# Reading a nanobody interface on an HMA domain, edit by edit

The target is an HMA domain-containing protein from Myxococcota, possibly one domain of a longer protein: MPVVRRLFPLALCLALLMGCRGEPQIMRVELAVAGMTCDSCVQAITHEVGRLEGVRSVEVDLEAGTAVVTFTQGEIELAAIEQTIEKIGYDAEPGVATVENP

The binder is a nanobody, numbered here sequentially along its chain, and its starting sequence is: EVQLVESGGGLVQPGGSLRLSCAASGFTISDYLTSWVRQAPGKGLEWVSYITGESGITNYADSVKGRFTISRDNSKNTLYLQMNSLRAEDTASYYCARDARKKGGAAVWGQGTLVTVSS

Co-folded model of the target and the binder:
Amino acid sequence: MPVVRRLFPLALCLALLMGCRGEPQIMRVELAVAGMTCDSCVQAITHEVGRLEGVRSVEVDLEAGTAVVTFTQGEIELAAIEQTIEKIGYDAEPGVATVENP
Amino acid sequence: EVQLVESGGGLVQPGGSLRLSCAASGFTISDYLTSWVRQAPGKGLEWVSYITGESGITNYADSVKGRFTISRDNSKNTLYLQMNSLRAEDTASYYCARDARKKGGAAVWGQGTLVTVSS
Repeated sequence: MPVVRRLFPLALCLALLMGCRGEPQIMRVELAVAGMTCDSCVQAITHEVGRLEGVRSVEVDLEAGTAVVTFTQGEIELAAIEQTIEKIGYDAEPGVATVENP
Repeated sequence: EVQLVESGGGLVQPGGSLRLSCAASGFTISDYLTSWVRQAPGKGLEWVSYITGESGITNYADSVKGRFTISRDNSKNTLYLQMNSLRAEDTASYYCARDARKKGGAAVWGQGTLVTVSS
């Protein structure tokens, strides 16, 4: 019973959707964040982006002027991350989001 | 010219209250992240609180949470820090700061206002 059920649903998923694996993809994006000059920006971005549902990690590099965000595809959109940073008070420019894994 | 000017510091007993003001000129305070940062004698800078620009979201360091309240009055272009239940460890120079928003902009700091909490 269990073996037959598992094989049949997996085959249907592959036939209907490319990339239907049952696990959400973790995406990584680097955003250029203009105007970060002090620790308050690191704390504000880390806290406000980090509490968004679907965001897994936020790493802010003050010297580089970047924020690296990992997030679950489908749980949150890149535009929402960008808008959150802009509403904090920084112009943000996202790079291309990529899958977090080789 | 962009400027921040703090006021309201002074000597206060433990358990007392003070309200700090930070008057902004040359920019609209609600377009930027603004914050309070303090420096105790002989120590480094310690972030205290921020208020975000358009979204107006506030946050606090754990050491002041529940005792300090950041706010702003956009019609007066002024940032505030209400400090209640003051403790000796709150003794510091308090600075308001605005981060740059655009590439090539600079952070703006006030000159600071001294708060001394002592019996």

Every structure and every outcome below is computed; nothing has been measured in an assay.

## CDR1 and CDR2 over the target's helix

What happens if three binder loop residues change at once, Asp31Thr/Tyr50Leu/Ser55Phe, with the first in CDR1 and the others in CDR2? The design scores below the starting design, which stays the running best. Before the edits, Tyr50 packs against the target's Gln43 and Ala44, Ser55 bonds with the backbone of the target's Lys87, and Asp31 only grazes the target's Gly89. Afterwards the model places none of the three new residues dependably, so their contacts can't be read. Nor can the loss be pinned on any one of them.

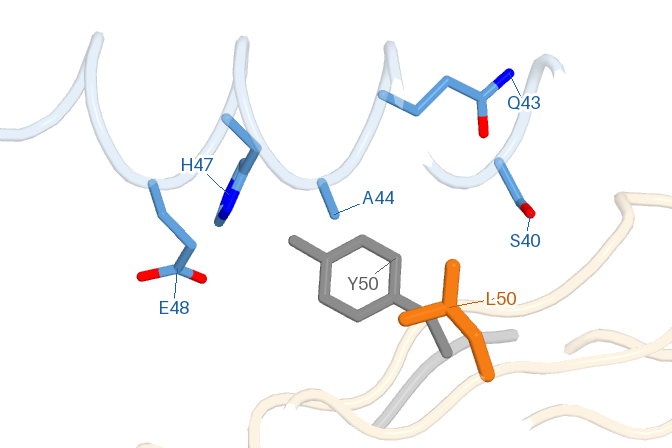
Close-up of Tyr50Leu, with the old side chain in gray, the new one in orange and the target's Ser40, Gln43, Ala44, His47 and Glu48 in blue. Here and below, any dashes link polar atoms that lie close in one sampled model; the discussion ignores those that don't recur across predictions.

Now take the CDR1 position alone: does Asp31Glu, which keeps the negative charge and lengthens the side chain, matter? It scores level with the running best, which is unchanged. Asp31 has only a glancing contact with the target's Gly89, and Glu31 has no reliably modelled contact. A residue so marginal to the interface probably has little to gain or lose from a slightly longer acid.

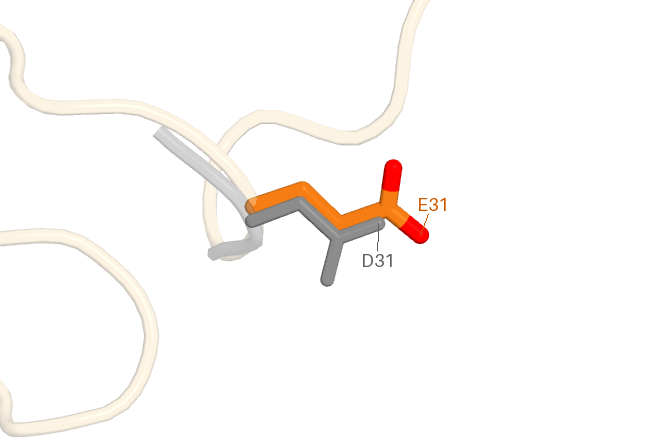
Close-up of Asp31Glu, with no target residue near enough to be drawn.

And what of Ser55 in CDR2, when a small polar side chain becomes a long, positive one, Ser55Arg? This design scores below the running best, so Ser55 stays. The serine's side chain hydrogen-bonds to the backbone of the target's Lys87, its own backbone pairs there too, and it packs on the lysine. The arginine has no dependable placement. One likely reason is charge: the edit sets a positive group beside a positive target residue.

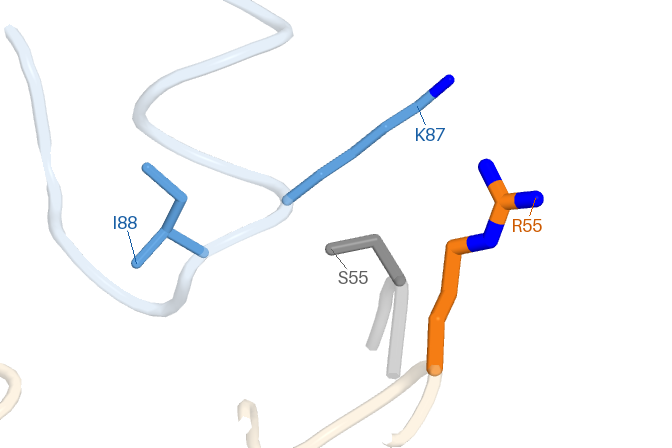
Close-up of Ser55Arg, with the target's Lys87 and Ile88.

A little further along CDR2, Ile57 packs on the target's Glu48. What if that greasy side chain becomes a small polar one, Ile57Ser? The design scores above the running best and replaces it. Ser57 now hydrogen-bonds to the target's Glu48 and Arg51, and a polar residue plausibly suits this charged pair better than a hydrocarbon does. Elsewhere, the binder's Leu33 picks up packing on the target's Cys41 and Ala44, and Tyr50 reaches Glu48. There is a cost as well: the binder's Arg101 loses its hydrogen bonds to the backbone of Glu86 and Asp91.

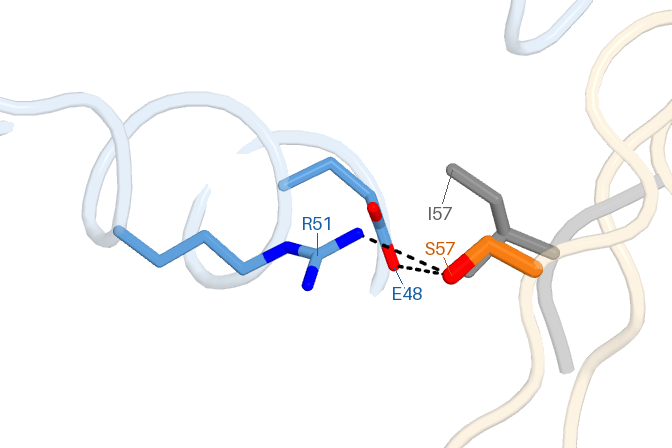
Close-up of Ile57Ser, with the target's Glu48 and Arg51.

## CDR2 and CDR3 along the target's loops

What do three edits do together when two simplify the binder's surface and one makes it greasier: Glu54Ile/Ser55Gly in CDR2 with Ala100Gly in CDR3? The design scores above the running best, and all three edits carry forward. Ile54 repeats what Glu54 did, pairing backbone to backbone with the target's Lys87 and packing on it. Gly55 gives up the serine's hydrogen bond to Lys87. Gly100 keeps its backbone pairing with the target's Gly35 but loses the packing, while the backbone of the binder's Ala107 gains a hydrogen bond to Thr37. These contacts don't clearly explain the gain, and no single edit can claim it.

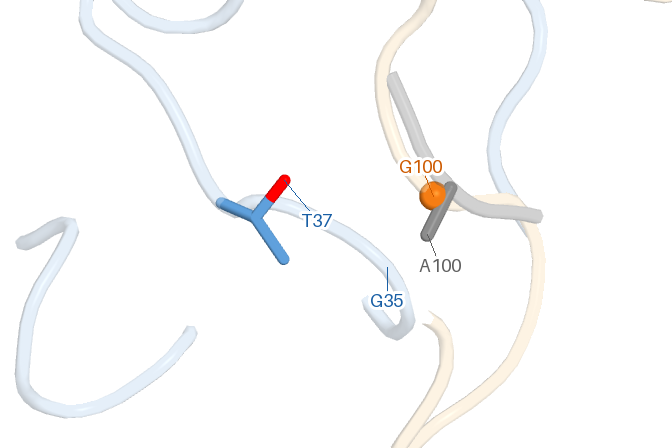
Close-up of Ala100Gly, with the target's Gly35 and Thr37.

Tyr50 sits in CDR2 over the target's helix, packing on Gln43, Ala44 and Glu48 and hydrogen-bonding to Glu48. What if it becomes a short acid, Tyr50Asp? The result scores far below the running best, which keeps its tyrosine. Asp50 has no trustworthy modelled position. The edit removes an aromatic ring and brings a negative charge towards the target's negative Glu48, so repulsion is a reasonable suspect.

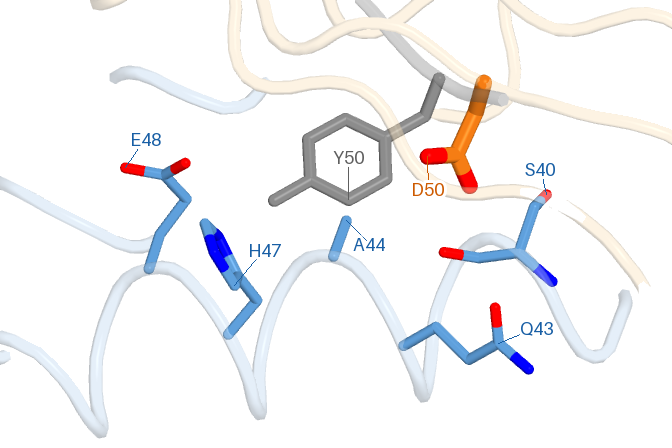
Close-up of Tyr50Asp, with the target's Ser40, Gln43, Ala44, His47 and Glu48.

Can the binder trade one small residue for an aromatic and two charged ones for amides, with Ser35Tyr in CDR1 and Asp99Asn/Arg101Asn in CDR3? This one scores below the running best, and none of the edits is kept. Tyr35 swaps a hydrogen bond to the target's Ser40 for packing on Cys38 and Ser40. Asn99 still packs on Tyr90 and bonds to the backbone of Gly89, but loses Asp99's contacts with Met36, Thr37 and Cys38. Asn101 holds on to the hydrogen bond with the Gly89 backbone. The binder's Lys102 gains a salt bridge with Glu93, yet Gly100 and Ala107 lose their backbone bonds to the target. The loss belongs to the set, not to any one member.

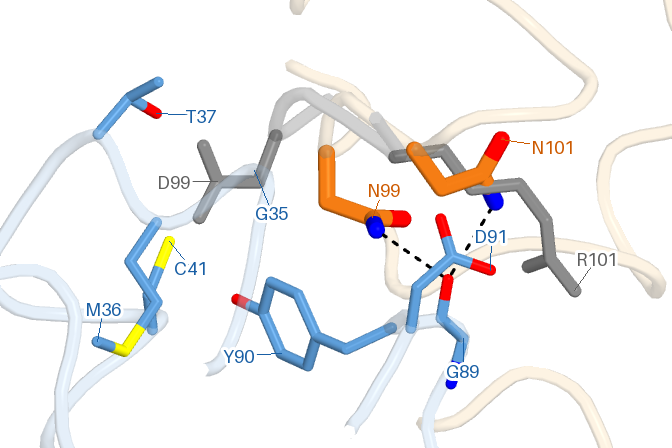
Close-up of Asp99Asn and Arg101Asn, with the target's Gly35, Met36, Thr37, Cys41, Gly89, Tyr90 and Asp91.

## The far end of CDR2 and the middle of CDR3

How much does Asn59, near the end of CDR2, contribute by packing on the target's His47? Asn59Gly strips its side chain away, and the design scores below the running best, so the asparagine remains. Gly59 makes no steady contact with the target, and the binder's Ser57 also loses its hydrogen bond to Arg51. The simplest inference is that a side chain is needed here to cover His47.

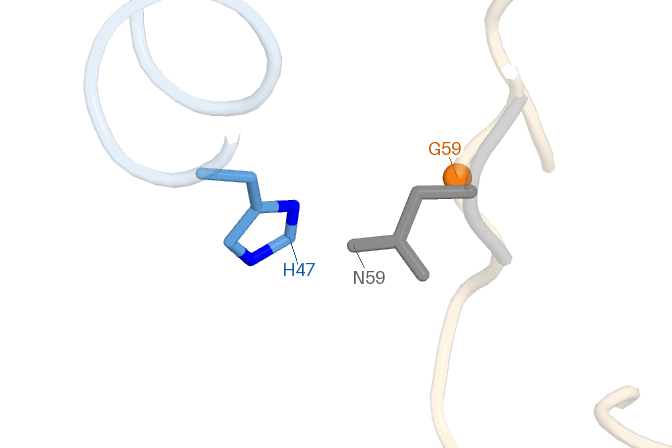
Close-up of Asn59Gly, with the target's His47.

Arg101 in CDR3 packs on the target's Gly89 and hydrogen-bonds to its backbone. What if it alone is shortened and loses its charge, Arg101Asn? The design scores above the running best and takes its place. Asn101 itself only skims the target's Ala34, Gly35 and Gly89, but the neighbouring Lys102 now pairs backbone to backbone with Gly89. Perhaps the smaller side chain leaves room for that pairing. Since Asn101 helps by itself, the deficit of the earlier set that contained it more likely lies with Tyr35, Asn99 or the combination.

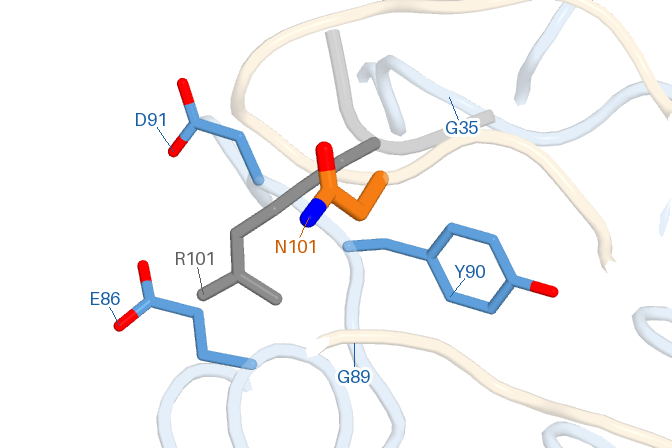
Close-up of Arg101Asn, with the target's Gly35, Glu86, Gly89, Tyr90 and Asp91.

Gly53, at the tip of CDR2, touches the target through its backbone, which pairs with that of Ile88. Does adding a single methyl group, Gly53Ala, disturb this? The design scores above the running best, and Ala53 is carried forward. The pairing with Ile88 survives, and another forms with the target's Lys87. Alanine's backbone is less flexible than glycine's, which may help hold the loop in its pairing shape.

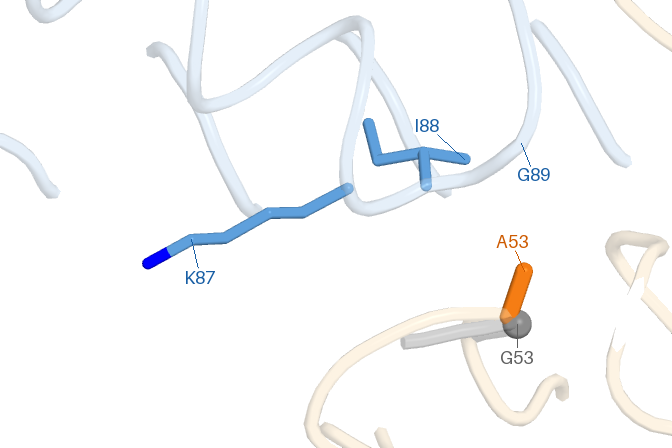
Close-up of Gly53Ala, with the target's Lys87, Ile88 and Gly89.

Next door, Thr52 packs on the target's Glu48 and Ile88. What does a larger, fully greasy side chain do there, Thr52Ile? It scores above the running best and becomes the new one. Ile52 keeps both contacts and adds packing on Lys87, while the binder's Leu33 also packs on Cys41. A hydrophobic side chain is a natural partner for the target's Ile88, which probably accounts for some of the gain.

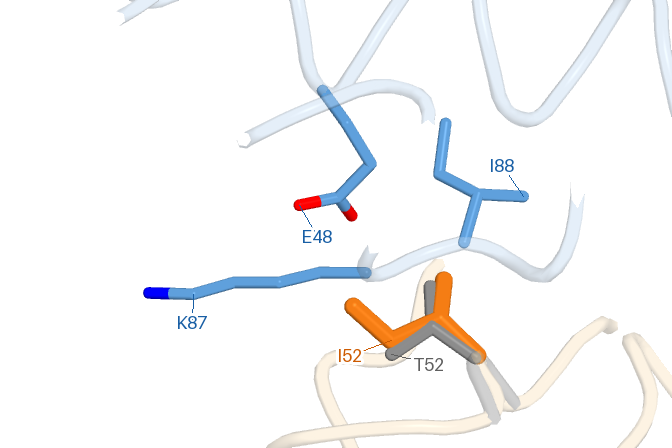
Close-up of Thr52Ile, with the target's Glu48, Lys87 and Ile88.

Thr58, also in CDR2, lies at the rim, only just within reach of the target's Glu48. Could a larger ring do more, as in Thr58His? The design scores level with the running best, which stays as it is. His58 reaches Glu48 no better than the threonine did. The binder's Tyr50 picks up packing on His47, but that brings no predicted advantage.

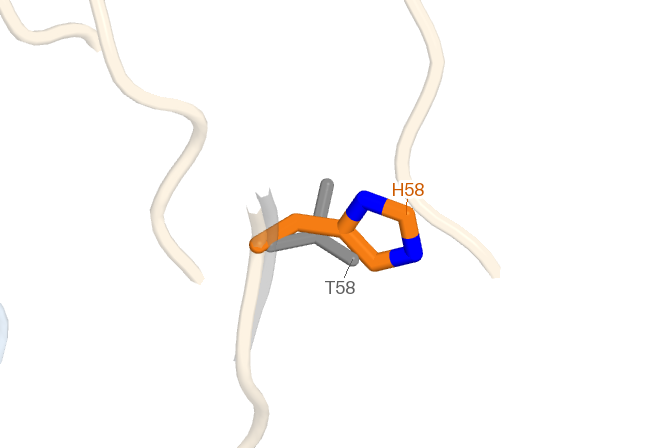
Close-up of Thr58His, with no target residue near enough to be drawn.

## Tyr50, Asp99 and Lys102 against helix and loops

If the target's Glu48 is negative, would a positive residue at position 50 serve? The design to consider is Tyr50Arg/Asn59Ile in CDR2 with Gly100Ser in CDR3. It scores far below the running best, and nothing is kept. At stake are Tyr50's packing and its hydrogen bond to Glu48, Asn59's packing on His47, and Gly100's backbone pairing with Gly35. None of the three replacements is placed with confidence, so opposite charge alone doesn't rescue this set, and the blame can't be divided.

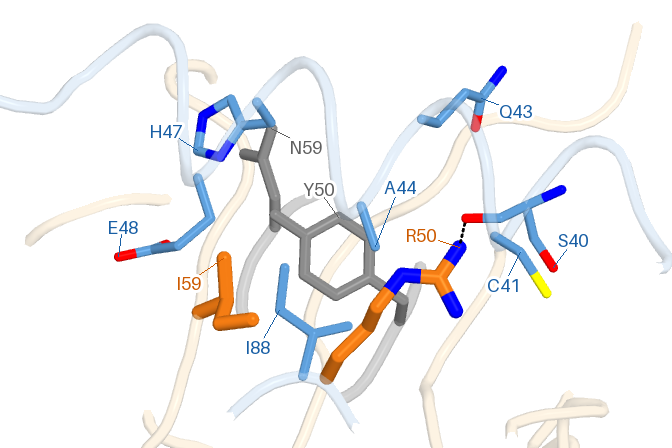
Close-up of Tyr50Arg and Asn59Ile, with the target's Ser40, Cys41, Gln43, Ala44, His47, Glu48 and Ile88.

Asp99 in CDR3 is a busy residue: it packs on the target's Met36, Thr37, Cys38 and Tyr90, and its side chain hydrogen-bonds to Thr37, to Tyr90 and to the backbone of Cys38. What if its charge is reversed and its length increased, Asp99Arg? The design scores far below the running best, so the aspartate stays. Arg99 keeps a hydrogen bond to Thr37 and packs on Cys38 and Cys41, but its contacts with Met36 and Tyr90 go. The binder's Gly100 also loses its pairing with Gly35, and Leu33 its packing on Ser40 and Cys41. A long, positive chain probably can't fill the place of a compact, negative one.

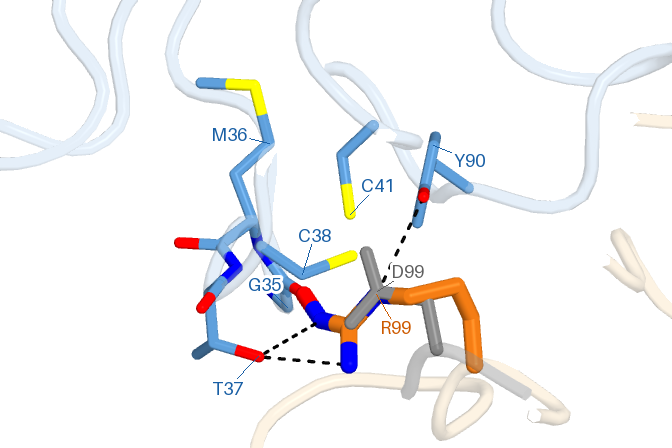
Close-up of Asp99Arg, with the target's Gly35, Met36, Thr37, Cys38, Cys41 and Tyr90.

Lys102, also in CDR3, pairs through its backbone with the target's Gly89 and packs on Asp91. Would a greasy side chain of moderate size do as well, Lys102Leu? It scores below the running best, and the lysine is retained. Leu102 packs on Ala34 and Asp91, but the backbone pairing with Gly89 disappears, as does Ala107's bond to Thr37. Leucine also has no charge to offer the negative Asp91, a likely part of the loss.

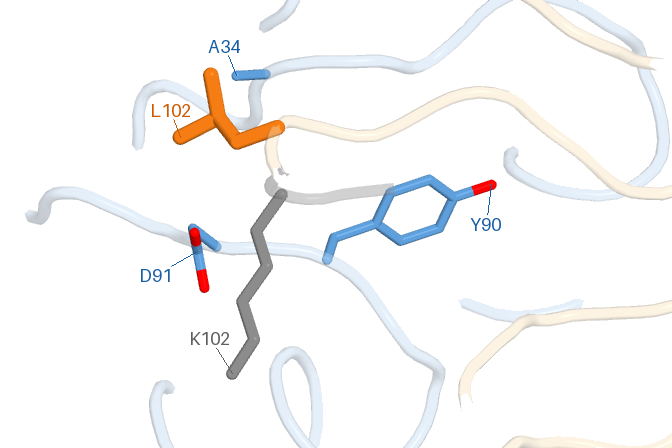
Close-up of Lys102Leu, with the target's Ala34, Tyr90 and Asp91.

Can position 50 take a bigger aromatic if other residues change with it: Tyr32Phe in CDR1, Tyr50Trp in CDR2 and Lys102Ser in CDR3? The design scores far below the running best, which is untouched. Phe32 grazes the target's Ile88 just as Tyr32 did. Trp50 keeps the packing and adds His47, but loses the hydrogen bond to Glu48. Ser102 bonds to Asp91 while giving up the pairing with Gly89. The binder's Trp47, Ile52 and Ser57 each lose a contact too. The damage is shared among the edits in a way these contacts can't separate.

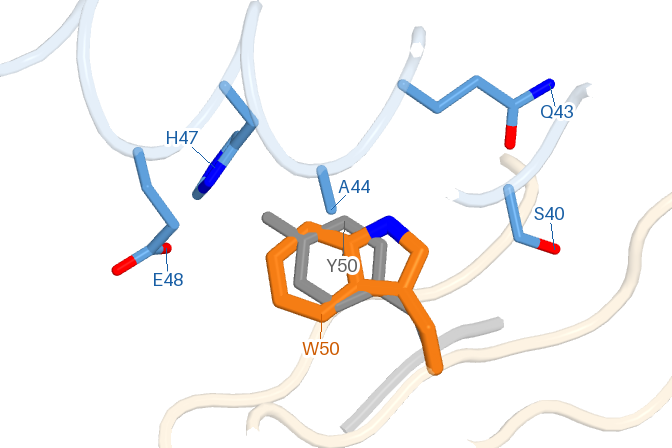
Close-up of Tyr50Trp, with the target's Ser40, Gln43, Ala44, His47 and Glu48.

## Leu33 and CDR2 across the helix and Ile88

Leu33 in CDR1 packs on five target residues: Ser40, Cys41, Ala44, Ile88 and Tyr90. What follows if it becomes a proline while CDR2 changes as well, Leu33Pro/Ile54Trp/Ser57Val? The design scores far below the running best, and no edit is adopted. Pro33 keeps only Ile88 and Tyr90. Trp54 holds the same contacts with Lys87 as Ile54, and Val57 loses the serine's hydrogen bonds to Glu48 and Arg51. The binder's Ala53 also gives up its pairing with Lys87. Lost packing and lost polar contacts both fit the drop, but their shares are unknown.

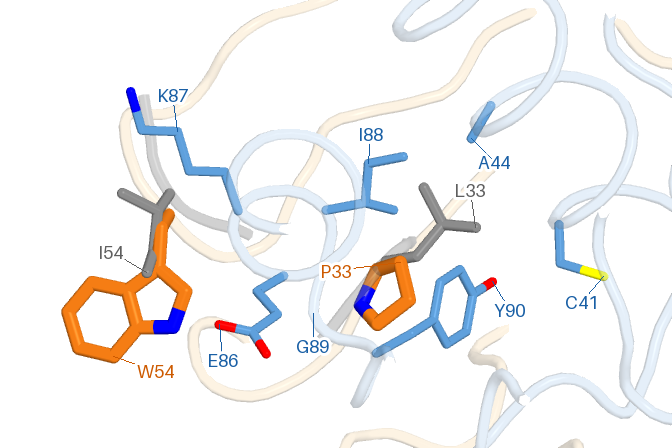
Close-up of Leu33Pro and Ile54Trp, with the target's Cys41, Ala44, Glu86, Lys87, Ile88, Gly89 and Tyr90.

The overall best is therefore the design that took in Thr52Ile, which carries seven changes from the start: Thr52Ile/Gly53Ala/Glu54Ile/Ser55Gly/Ile57Ser/Ala100Gly/Arg101Asn. It scores far above the starting design, and its sequence is: EVQLVESGGGLVQPGGSLRLSCAASGFTISDYLTSWVRQAPGKGLEWVSYIIAIGGSTNYADSVKGRFTISRDNSKNTLYLQMNSLRAEDTASYYCARDGNKKGGAAVWGQGTLVTVSS

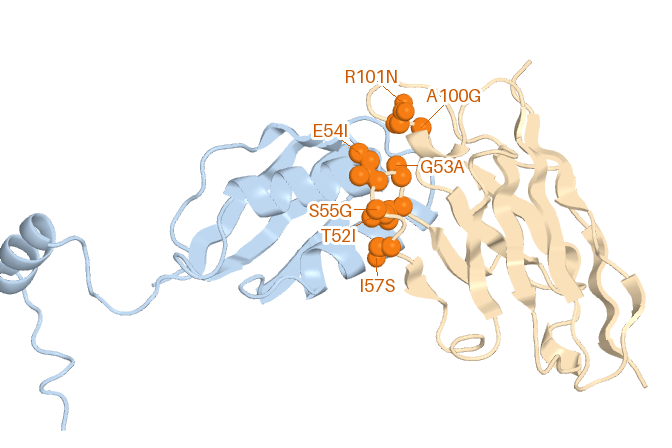
The whole final complex, with the target in pale blue, the binder in pale orange and the side chains that differ from the start as orange spheres.

## What this target wants from a binder

Over the helix, the predictions favor tyrosine at position 50, where a ring packs on Gln43 and Ala44 and a polar group bonds to Glu48. Aspartate alone fares far worse, and leucine, arginine and tryptophan all appear in losing sets. Nearby, they favor a small polar residue at 57 for Glu48 and Arg51, and a side chain such as asparagine at 59 to cover His47. Leucine at 33 packs widely, though its replacement was tried only alongside other edits.

Along Lys87 and Ile88, they favor a greasy residue at 52 and alanine at 53, with backbone pairing intact. Isoleucine at 54 and glycine at 55 arrive in a winning set, so their separate worth is unsettled; arginine at 55 is best avoided.

At the loops, they favor a compact, negative aspartate at 99, a small residue at 101 and lysine at 102. Arginine at 99 and leucine at 102 are both predicted to cost binding. Glycine at 100 comes with the same unsettled credit as 54 and 55. Positions 31 and 58, at the rim, appear tolerant of the single changes tried, so effort is better spent elsewhere.